# Nanobody design against a pentapeptide repeat protein from Chrysotila carterae

Target, a pentapeptide repeat-containing protein (possibly one domain of it): MMKNADLSEANLEHARLVNADLTEANLAGVSCVLCKMDGSFMPKVNLAGASFFEASVNDAQMMEVNLRDVTFERTSVHNVEFAQAQLQGAKFLMSDVMGSSFKDAKFDSSTAFDELTKNLEQTSFLPQEYLPPPP

Starting nanobody (VHH): EVQLQESGGGLVQAGGSLRLSCAASGSISSFSKMGWYRQAPGKQREVVAVIFSRGNTEYVDSVKGRFTISRDNAKNTVYLQMNSLKPEDTAVYYCNVIVSSGDPKSEWGKGTLVTVSS

This is the structural model for those sequences.
Amino acid sequence: MMKNADLSEANLEHARLVNADLTEANLAGVSCVLCKMDGSFMPKVNLAGASFFEASVNDAQMMEVNLRDVTFERTSVHNVEFAQAQLQGAKFLMSDVMGSSFKDAKFDSSTAFDELTKNLEQTSFLPQEYLPPPP
Amino acid sequence: EVQLQESGGGLVQAGGSLRLSCAASGSISSFSKMGWYRQAPGKQREVVAVIFSRGNTEYVDSVKGRFTISRDNAKNTVYLQMNSLKPEDTAVYYCNVIVSSGDPKSEWGKGTLVTVSS
């Protein structure tokens, strides 16, 4: 179990943390290229400034996670629970957010979803300003 | 392919209760997320409640404490118990599921009308 682990700035390329319990771990600044964190349990994890590239975090439980300035690029983000997560400055680039929930998550003017990020309209509780216009 | 059928809508006086059901057809290995949405006349569809495969639930603030989402996996059915109904709850209610096999897909029911009179 990796509860309270300090892996800040680690290179997690190809790491497999599927269904891992990462409660309150420090993963600030990690590089997660081609890594898999599907189903991971991450309440209160620090992921500030982490970079996900061609990664998968499907079904992850990210309640109250610090995701300030995180980048999800070409990353599968299906059915993720971002309840009360800190998403200020977060970037979603060319990613898929199908089914993810943003209940009470925190955003700021730097938070962005690029035009190639898919399925924003299939999320729950995403602020209206991030939704594509109705067709 | 999953087909969804909502039931339990109707006319009820303010303060009353209704229970909505959404039965899924076919063989389903798992849903990642299920939910209820509603659309009032002239408004955009909004989320009401969601339940995740592990059982965690989330509600729009206006219904918290009054509505309860639940599921019965043996019957492939999701429920919305609606108590203390208000005229503002009047809408067509839609069931939604996220099916996670292969490429994830969002499936919607046809809706059931709930009318709350004052």

The site is mostly loops. On the target, Asp59, Gln61, His78, Asn79 and Glu81 form a polar patch beside Met98, Gly99 and Ser101, and the surface continues across Lys103, Gln122, Ser124 and Phe125 to Gln128 in a helix. The nanobody meets it with all three CDRs and part of its framework. Numbering is sequential along each chain, rather than by an antibody scheme.

None of these binders has been made or assayed, so every structure and effect on binding is a computed prediction. Each round alters the template, meaning the best design so far, and is compared with it.

## CDR3 and its neighbors around target Met98 and Gly99

Round 1 combines I98V and P104R in CDR3. The binder's Ile98 packs against target Met98 and Gly99, while its Pro104 rests on His78 and Met98. Predicted binding is much weaker, and the starting design remains the template. The variant has no reliable docked position, so there are no new contacts to read. Swapping a rigid proline for a long, charged arginine could disturb the loop, but this round alone cannot separate the two changes.

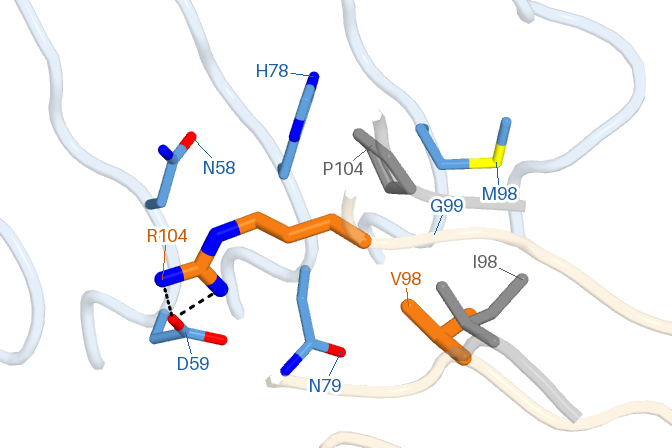
P104R and I98V near target His78, Asn79, Met98 and Gly99, with old side chains gray, new ones orange and target residues blue. The close-ups each come from a single predicted structure, whose polar contacts are dashed; the description keeps to bonds found in a majority of the models.

Round 2 pairs Y59W with I98Q. The binder's Tyr59, in CDR2, only grazes target Lys103 and Phe125, and Ile98 sits on Met98 and Gly99. The pair is predicted to impair binding and is dropped. Trp59 makes a backbone hydrogen bond to Lys103, and Gln98 packs on Asn79, Met98 and Gly99, while the binder's Pro104 loses touch with Met98. A polar amide may suit this spot less than a hydrocarbon does, though the tryptophan could also be responsible.

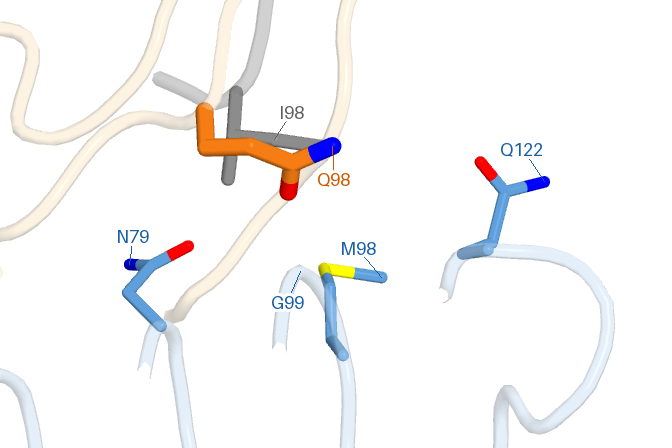
I98Q with target Asn79, Met98, Gly99 and Gln122.

Round 3 tries S101G, at a CDR3 serine with no lasting target contact. Predicted binding is essentially unchanged, and the template keeps its serine. The glycine makes no steady contact either, which suggests that this side chain contributes little here.

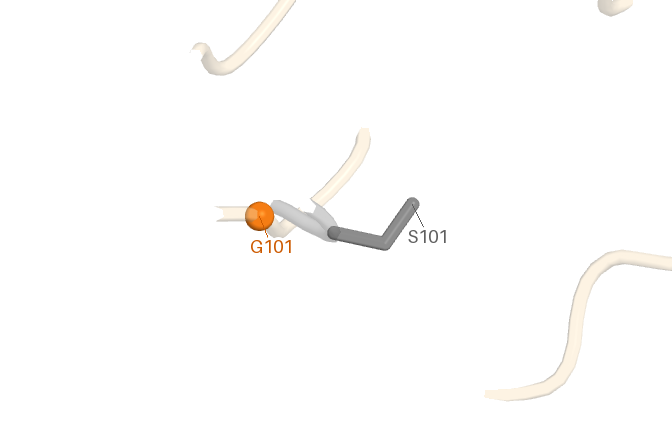
S101G, with no target residue near enough to be drawn.

In round 4, I98A trims the binder side chain that lies on target Met98 and Gly99. Predicted binding is weaker, so Ile98 stays. Alanine gives up that packing and just brushes Asn79, and Pro104 again loses Met98. The binder's Ser32 and Ser100 gain hydrogen bonds to target Asp59, and its Ser106 reaches Met98, but these apparently do not make up for it. A lone methyl group is probably too small to fill the space.

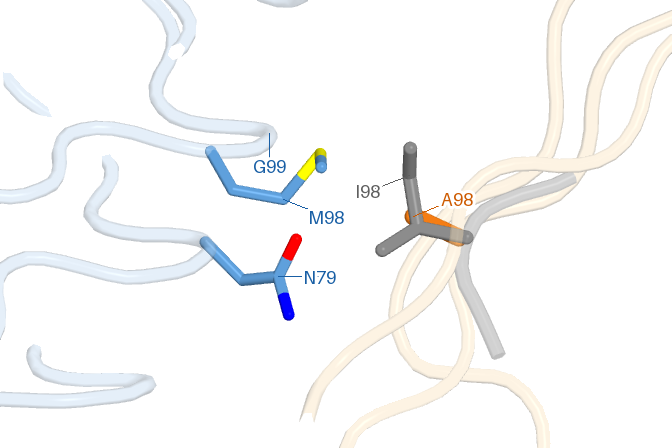
I98A beside target Asn79, Met98 and Gly99.

Round 5 brings in K33H and P104H. Lys33 of CDR1 packs on target Gly99 and hydrogen-bonds to its backbone and to Ser124, while the binder's Pro104 covers His78 and Met98. Together the changes are predicted to impair binding severely, and neither is kept. The complex cannot be modelled with confidence. Histidine lacks both the reach of lysine and the backbone constraint of proline, so either loss could matter.

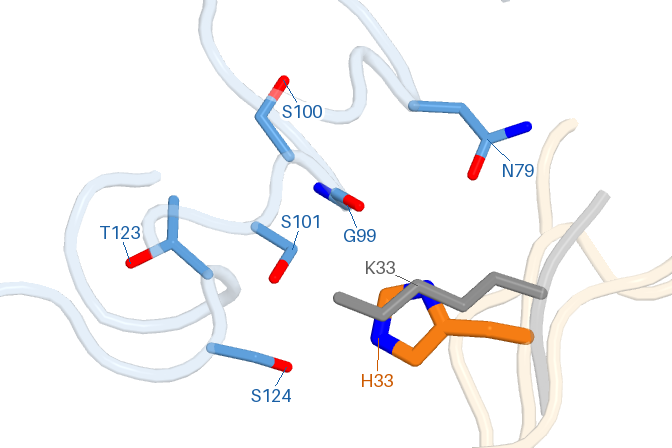
K33H among target Asn79, Gly99, Ser101 and Ser124.

## The flanks at target Phe125 and Gln122

Round 6 makes E58S and S106D. The binder's Glu58 hydrogen-bonds to target Ser101 and packs on Lys103 and Phe125, although it lies near the like-charged Glu81. Its Ser106 packs against Gln122 and hydrogen-bonds to it. Predicted binding is far weaker, leaving the template as it is. No dependable binding arrangement emerges. Any relief from charge repulsion may be outweighed by the lost packing of Glu58, or the new aspartate may be poorly tolerated.

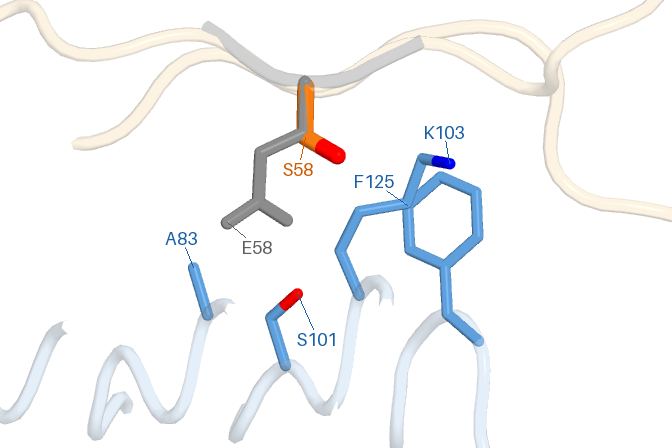
E58S, overlaid on the template's pose, with target Ala83, Ser101, Lys103 and Phe125.

## The strip from target Gly99 to Glu81

Round 7 takes I98V alone, shortening the isoleucine that contacts target Met98 and Gly99. Predicted binding is stronger, and this variant becomes the template. Val98 keeps both contacts, adds packing on Asn79 and forms a backbone hydrogen bond to it. Nearby, the binder's Phe31 engages Asp59 and Asn79 as its Ser32 lets go of Asn79, and its Arg54 shifts from Gln61 toward Asn19.

Valine seems to let the loop settle closer while retaining the branched, nonpolar bulk that alanine lacks. The result also points to P104R, alone or in combination, as the trouble in round 1.

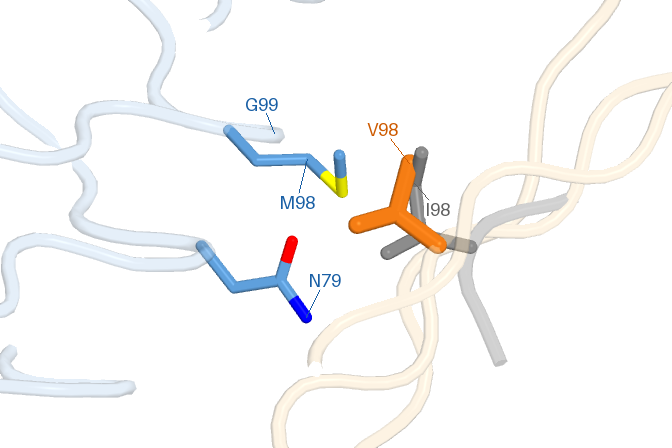
I98V against target Asn79, Met98 and Gly99.

Round 8 tests N56Y in CDR2, where the binder's Asn56 packs on target Glu81 and hydrogen-bonds to it. The change is predicted to impair binding and is not carried forward. Tyrosine packs on Met63 and Glu81, but the hydrogen bond is gone. A compact polar contact with this carboxylate appears to be worth more than extra aromatic surface.

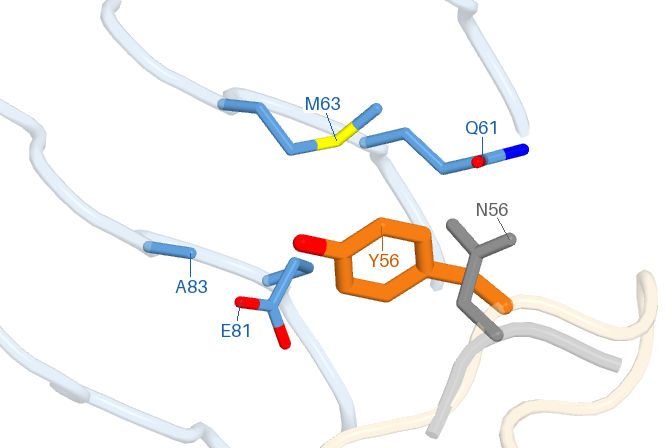
N56Y near target Gln61, Met63, Glu81 and Ala83.

Round 9 introduces R54W. In the current template, the binder's Arg54 hydrogen-bonds to target Asn19 and to the backbones of Gly39 and Asp59, and packs on Gly39. The change is predicted to improve binding, so Trp54 joins Val98 in the template. Its ring lies on Asp59 and Gln61 and donates a hydrogen bond to Glu81. The binder's Ser32 returns to Asn79 and bonds to Asp59, while Phe31 loses its contacts with those residues and Val98 loses its backbone bond. A rigid indole, offering both a broad face and an NH donor, plausibly fits this patch better than a flexible arginine.

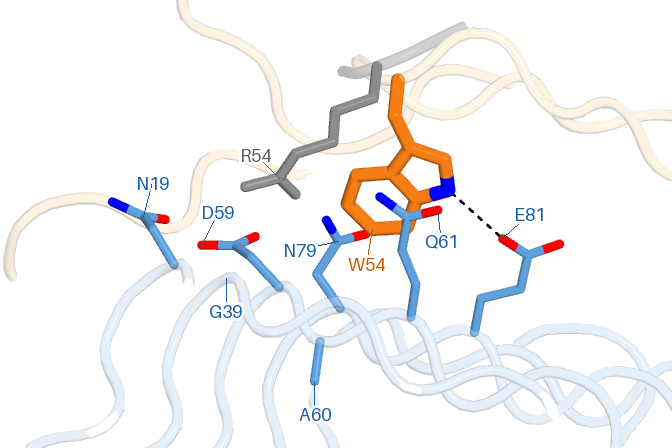
R54W with target Asn19, Gly39, Asp59, Gln61 and Glu81.

Round 10 is N56K, replacing the asparagine that packs on and hydrogen-bonds to target Glu81. Predicted binding is much weaker, and Asn56 is retained. Lysine does form a salt bridge with Glu81, and the binder's Gln44 and Phe52 gain contacts with Gln128 and Asn79 respectively. These contacts do not explain the drop. As with tyrosine, the larger side chain may simply fit less snugly than asparagine.

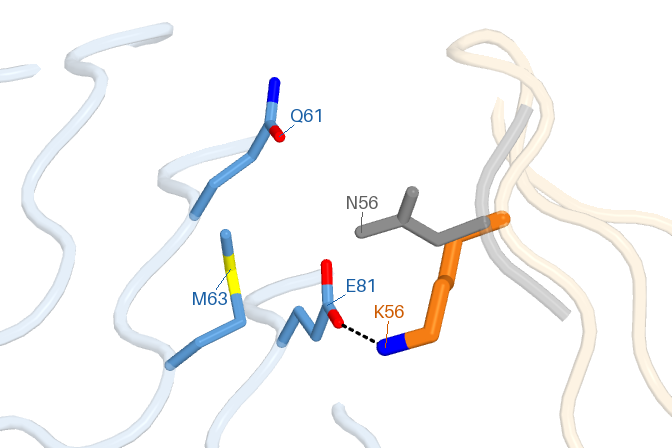
N56K next to target Gln61, Met63 and Glu81.

Round 11 couples N56S with V98R. The binder's Asn56 bonds to and packs on target Glu81, and its Val98 now packs on Gly99. This combination is predicted to impair binding greatly and is set aside. Ser56 keeps the hydrogen bond but not the packing. Arg98 still touches Gly99 and extends to bond with the side chain and backbone of Gln122, while the binder's Ser106 loses its own bond to that residue. The arginine may merely displace an existing partner, but its share of the loss is unknown.

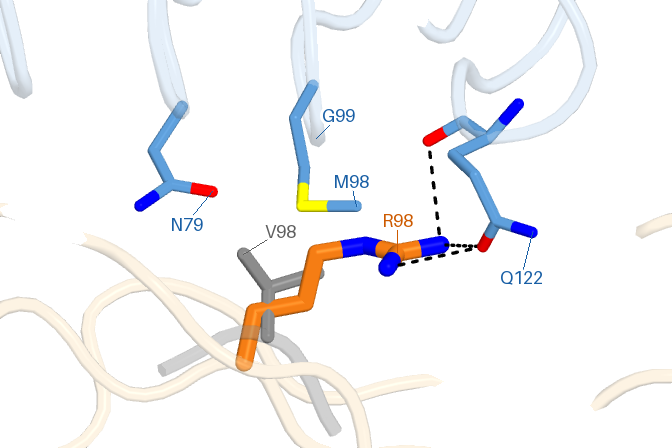
V98R with target Asn79, Met98, Gly99 and Gln122.

## The polar patch at target Asp59 and Asn79

Round 12 makes S32K in CDR1. The binder's Ser32 hydrogen-bonds to target Asp59, and meets Asn79 through packing and a backbone hydrogen bond. Predicted binding stays about level, so the template is unaltered. Lys32 packs on both residues and forms a salt bridge with Asp59, but the backbone bond disappears, as does the bond from binder Ser100 to Asp59. It looks like an even trade of polar contacts.

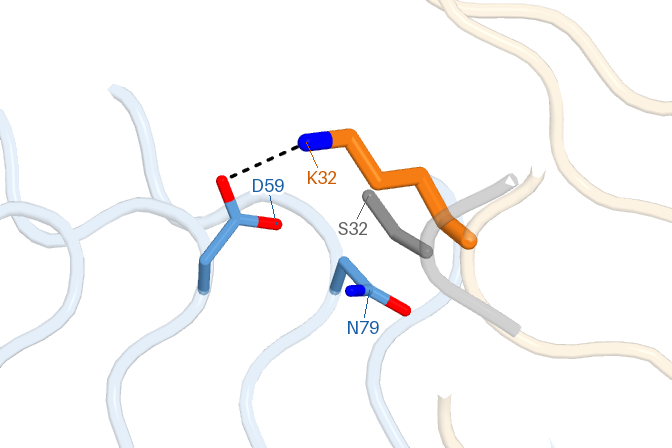
S32K beside target Asp59 and Asn79.

Round 13 combines V99S and S101G, at CDR3 positions where neither residue holds a steady target contact. Predicted binding is stronger, and both changes enter the template. The backbone of Ser99 now hydrogen-bonds to target Asn79, and that of Gly101 to Asp59 and His78. The binder's Val98 regains packing on Asn79 and Met98, while its Ser32 loses the backbone bond to Asn79 and its Ser100 the bond to Asp59.

Smaller residues probably let the loop bring its main chain up to the target. S101G was neutral on the starting design and V99S is never tried alone, so the credit belongs to the pair in this setting.

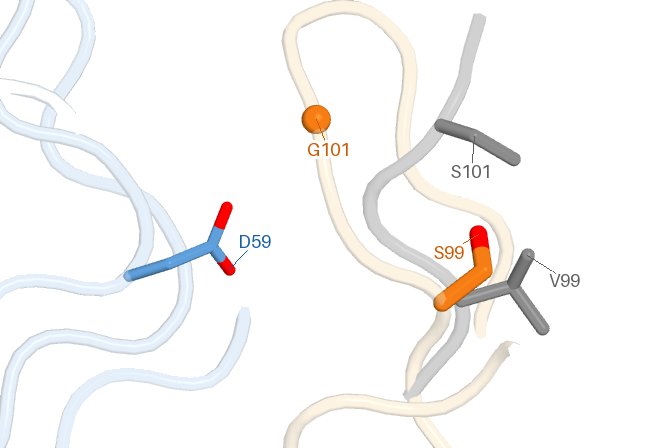
S101G and V99S with target Asp59.

## CDR1 and CDR2 along target Gly99 and Glu81

Round 14 applies K33Y and W54S. The binder's Lys33 bridges target Gly99 and Ser124, while its Trp54 covers Asp59 and Gln61 and bonds to Glu81. Predicted binding is far weaker, and both changes are discarded. The variant finds no convincing placement on the target. Serine cannot supply the indole's surface and tyrosine lacks lysine's flexible amine, so either could be the cause.

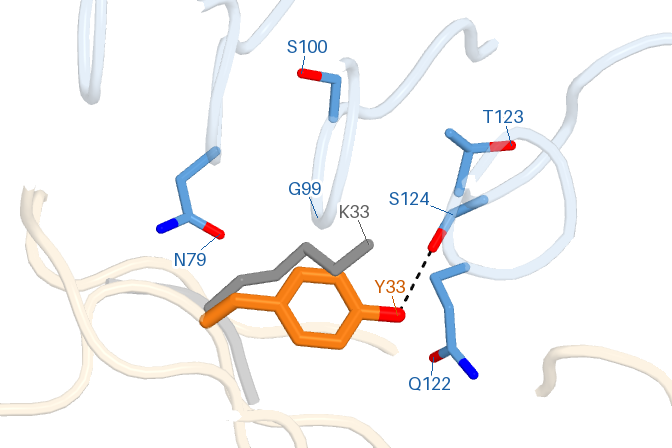
K33Y near target Asn79, Gly99, Gln122 and Ser124.

Round 15 puts aromatics into CDR2 with N56F and E58Y. The binder's Asn56 engages target Glu81, and its Glu58 bonds to Ser101 and packs on Lys103 and Phe125. The pair is predicted to impair binding sharply, so the template stands. The docking is too uncertain to show contacts. Phenylalanine cannot hydrogen-bond to Glu81, and the two rings may crowd the surface, though their effects are not separated.

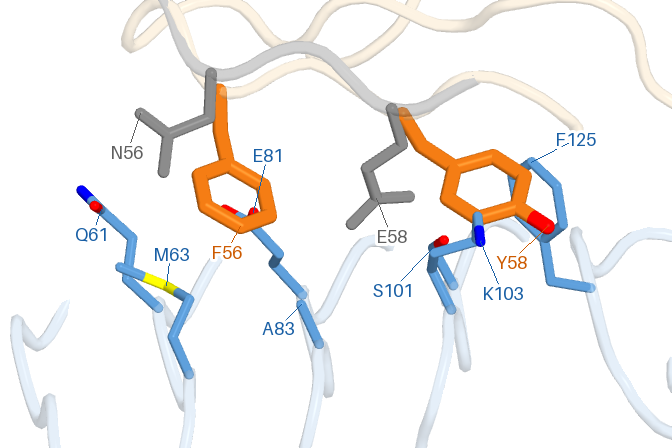
E58Y and N56F, overlaid on the template's pose, with target Met63, Glu81, Ser101, Lys103 and Phe125.

## The interface as a whole

The best design is the one from round 13, carrying R54W, I98V, V99S and S101G. Its predicted binding is much stronger than that of the starting nanobody, and its interface is modelled with confidence.

Final sequence: EVQLQESGGGLVQAGGSLRLSCAASGSISSFSKMGWYRQAPGKQREVVAVIFSWGNTEYVDSVKGRFTISRDNAKNTVYLQMNSLKPEDTAVYYCNVVSSGGDPKSEWGKGTLVTVSS

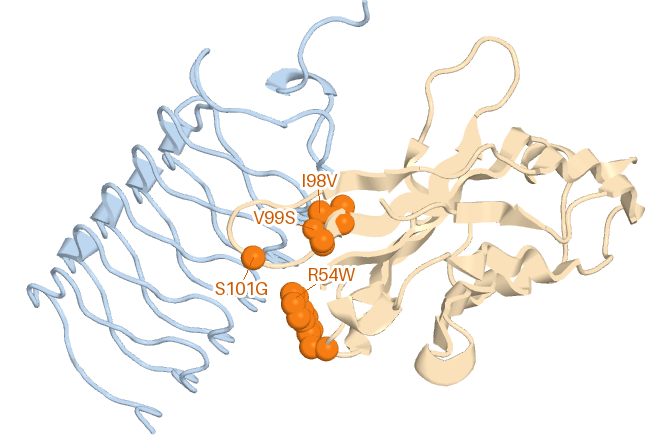
The whole final complex, with the target pale blue, the binder pale orange and side chains that differ from the start as orange spheres.

For this target, the predictions favor a compact, branched nonpolar residue at binder position 98, against target Asn79, Met98 and Gly99, with valine ahead of isoleucine and alanine behind both. They favor tryptophan at binder position 54, covering Asp59 and Gln61, and asparagine at 56, with both hydrogen-bonding to Glu81. Serine at 99 together with glycine at 101 goes with close backbone contact between CDR3 and target Asp59, His78 and Asn79. Binder position 32 accepts serine or lysine.

The binder's Lys33, Glu58, Pro104 and Ser106 are best left alone, although the evidence comes only from paired changes. Its framework also contributes, with Tyr37 on target Ser124, Gln44 on Gln128, Val47 on Phe125 and Asp61 on Lys103. The predictions argue against larger side chains at position 56 and, less firmly, long polar ones at 98. They also argue against adding charge just to make a salt bridge, which brings no computed gain at either Asp59 or Glu81 of the target.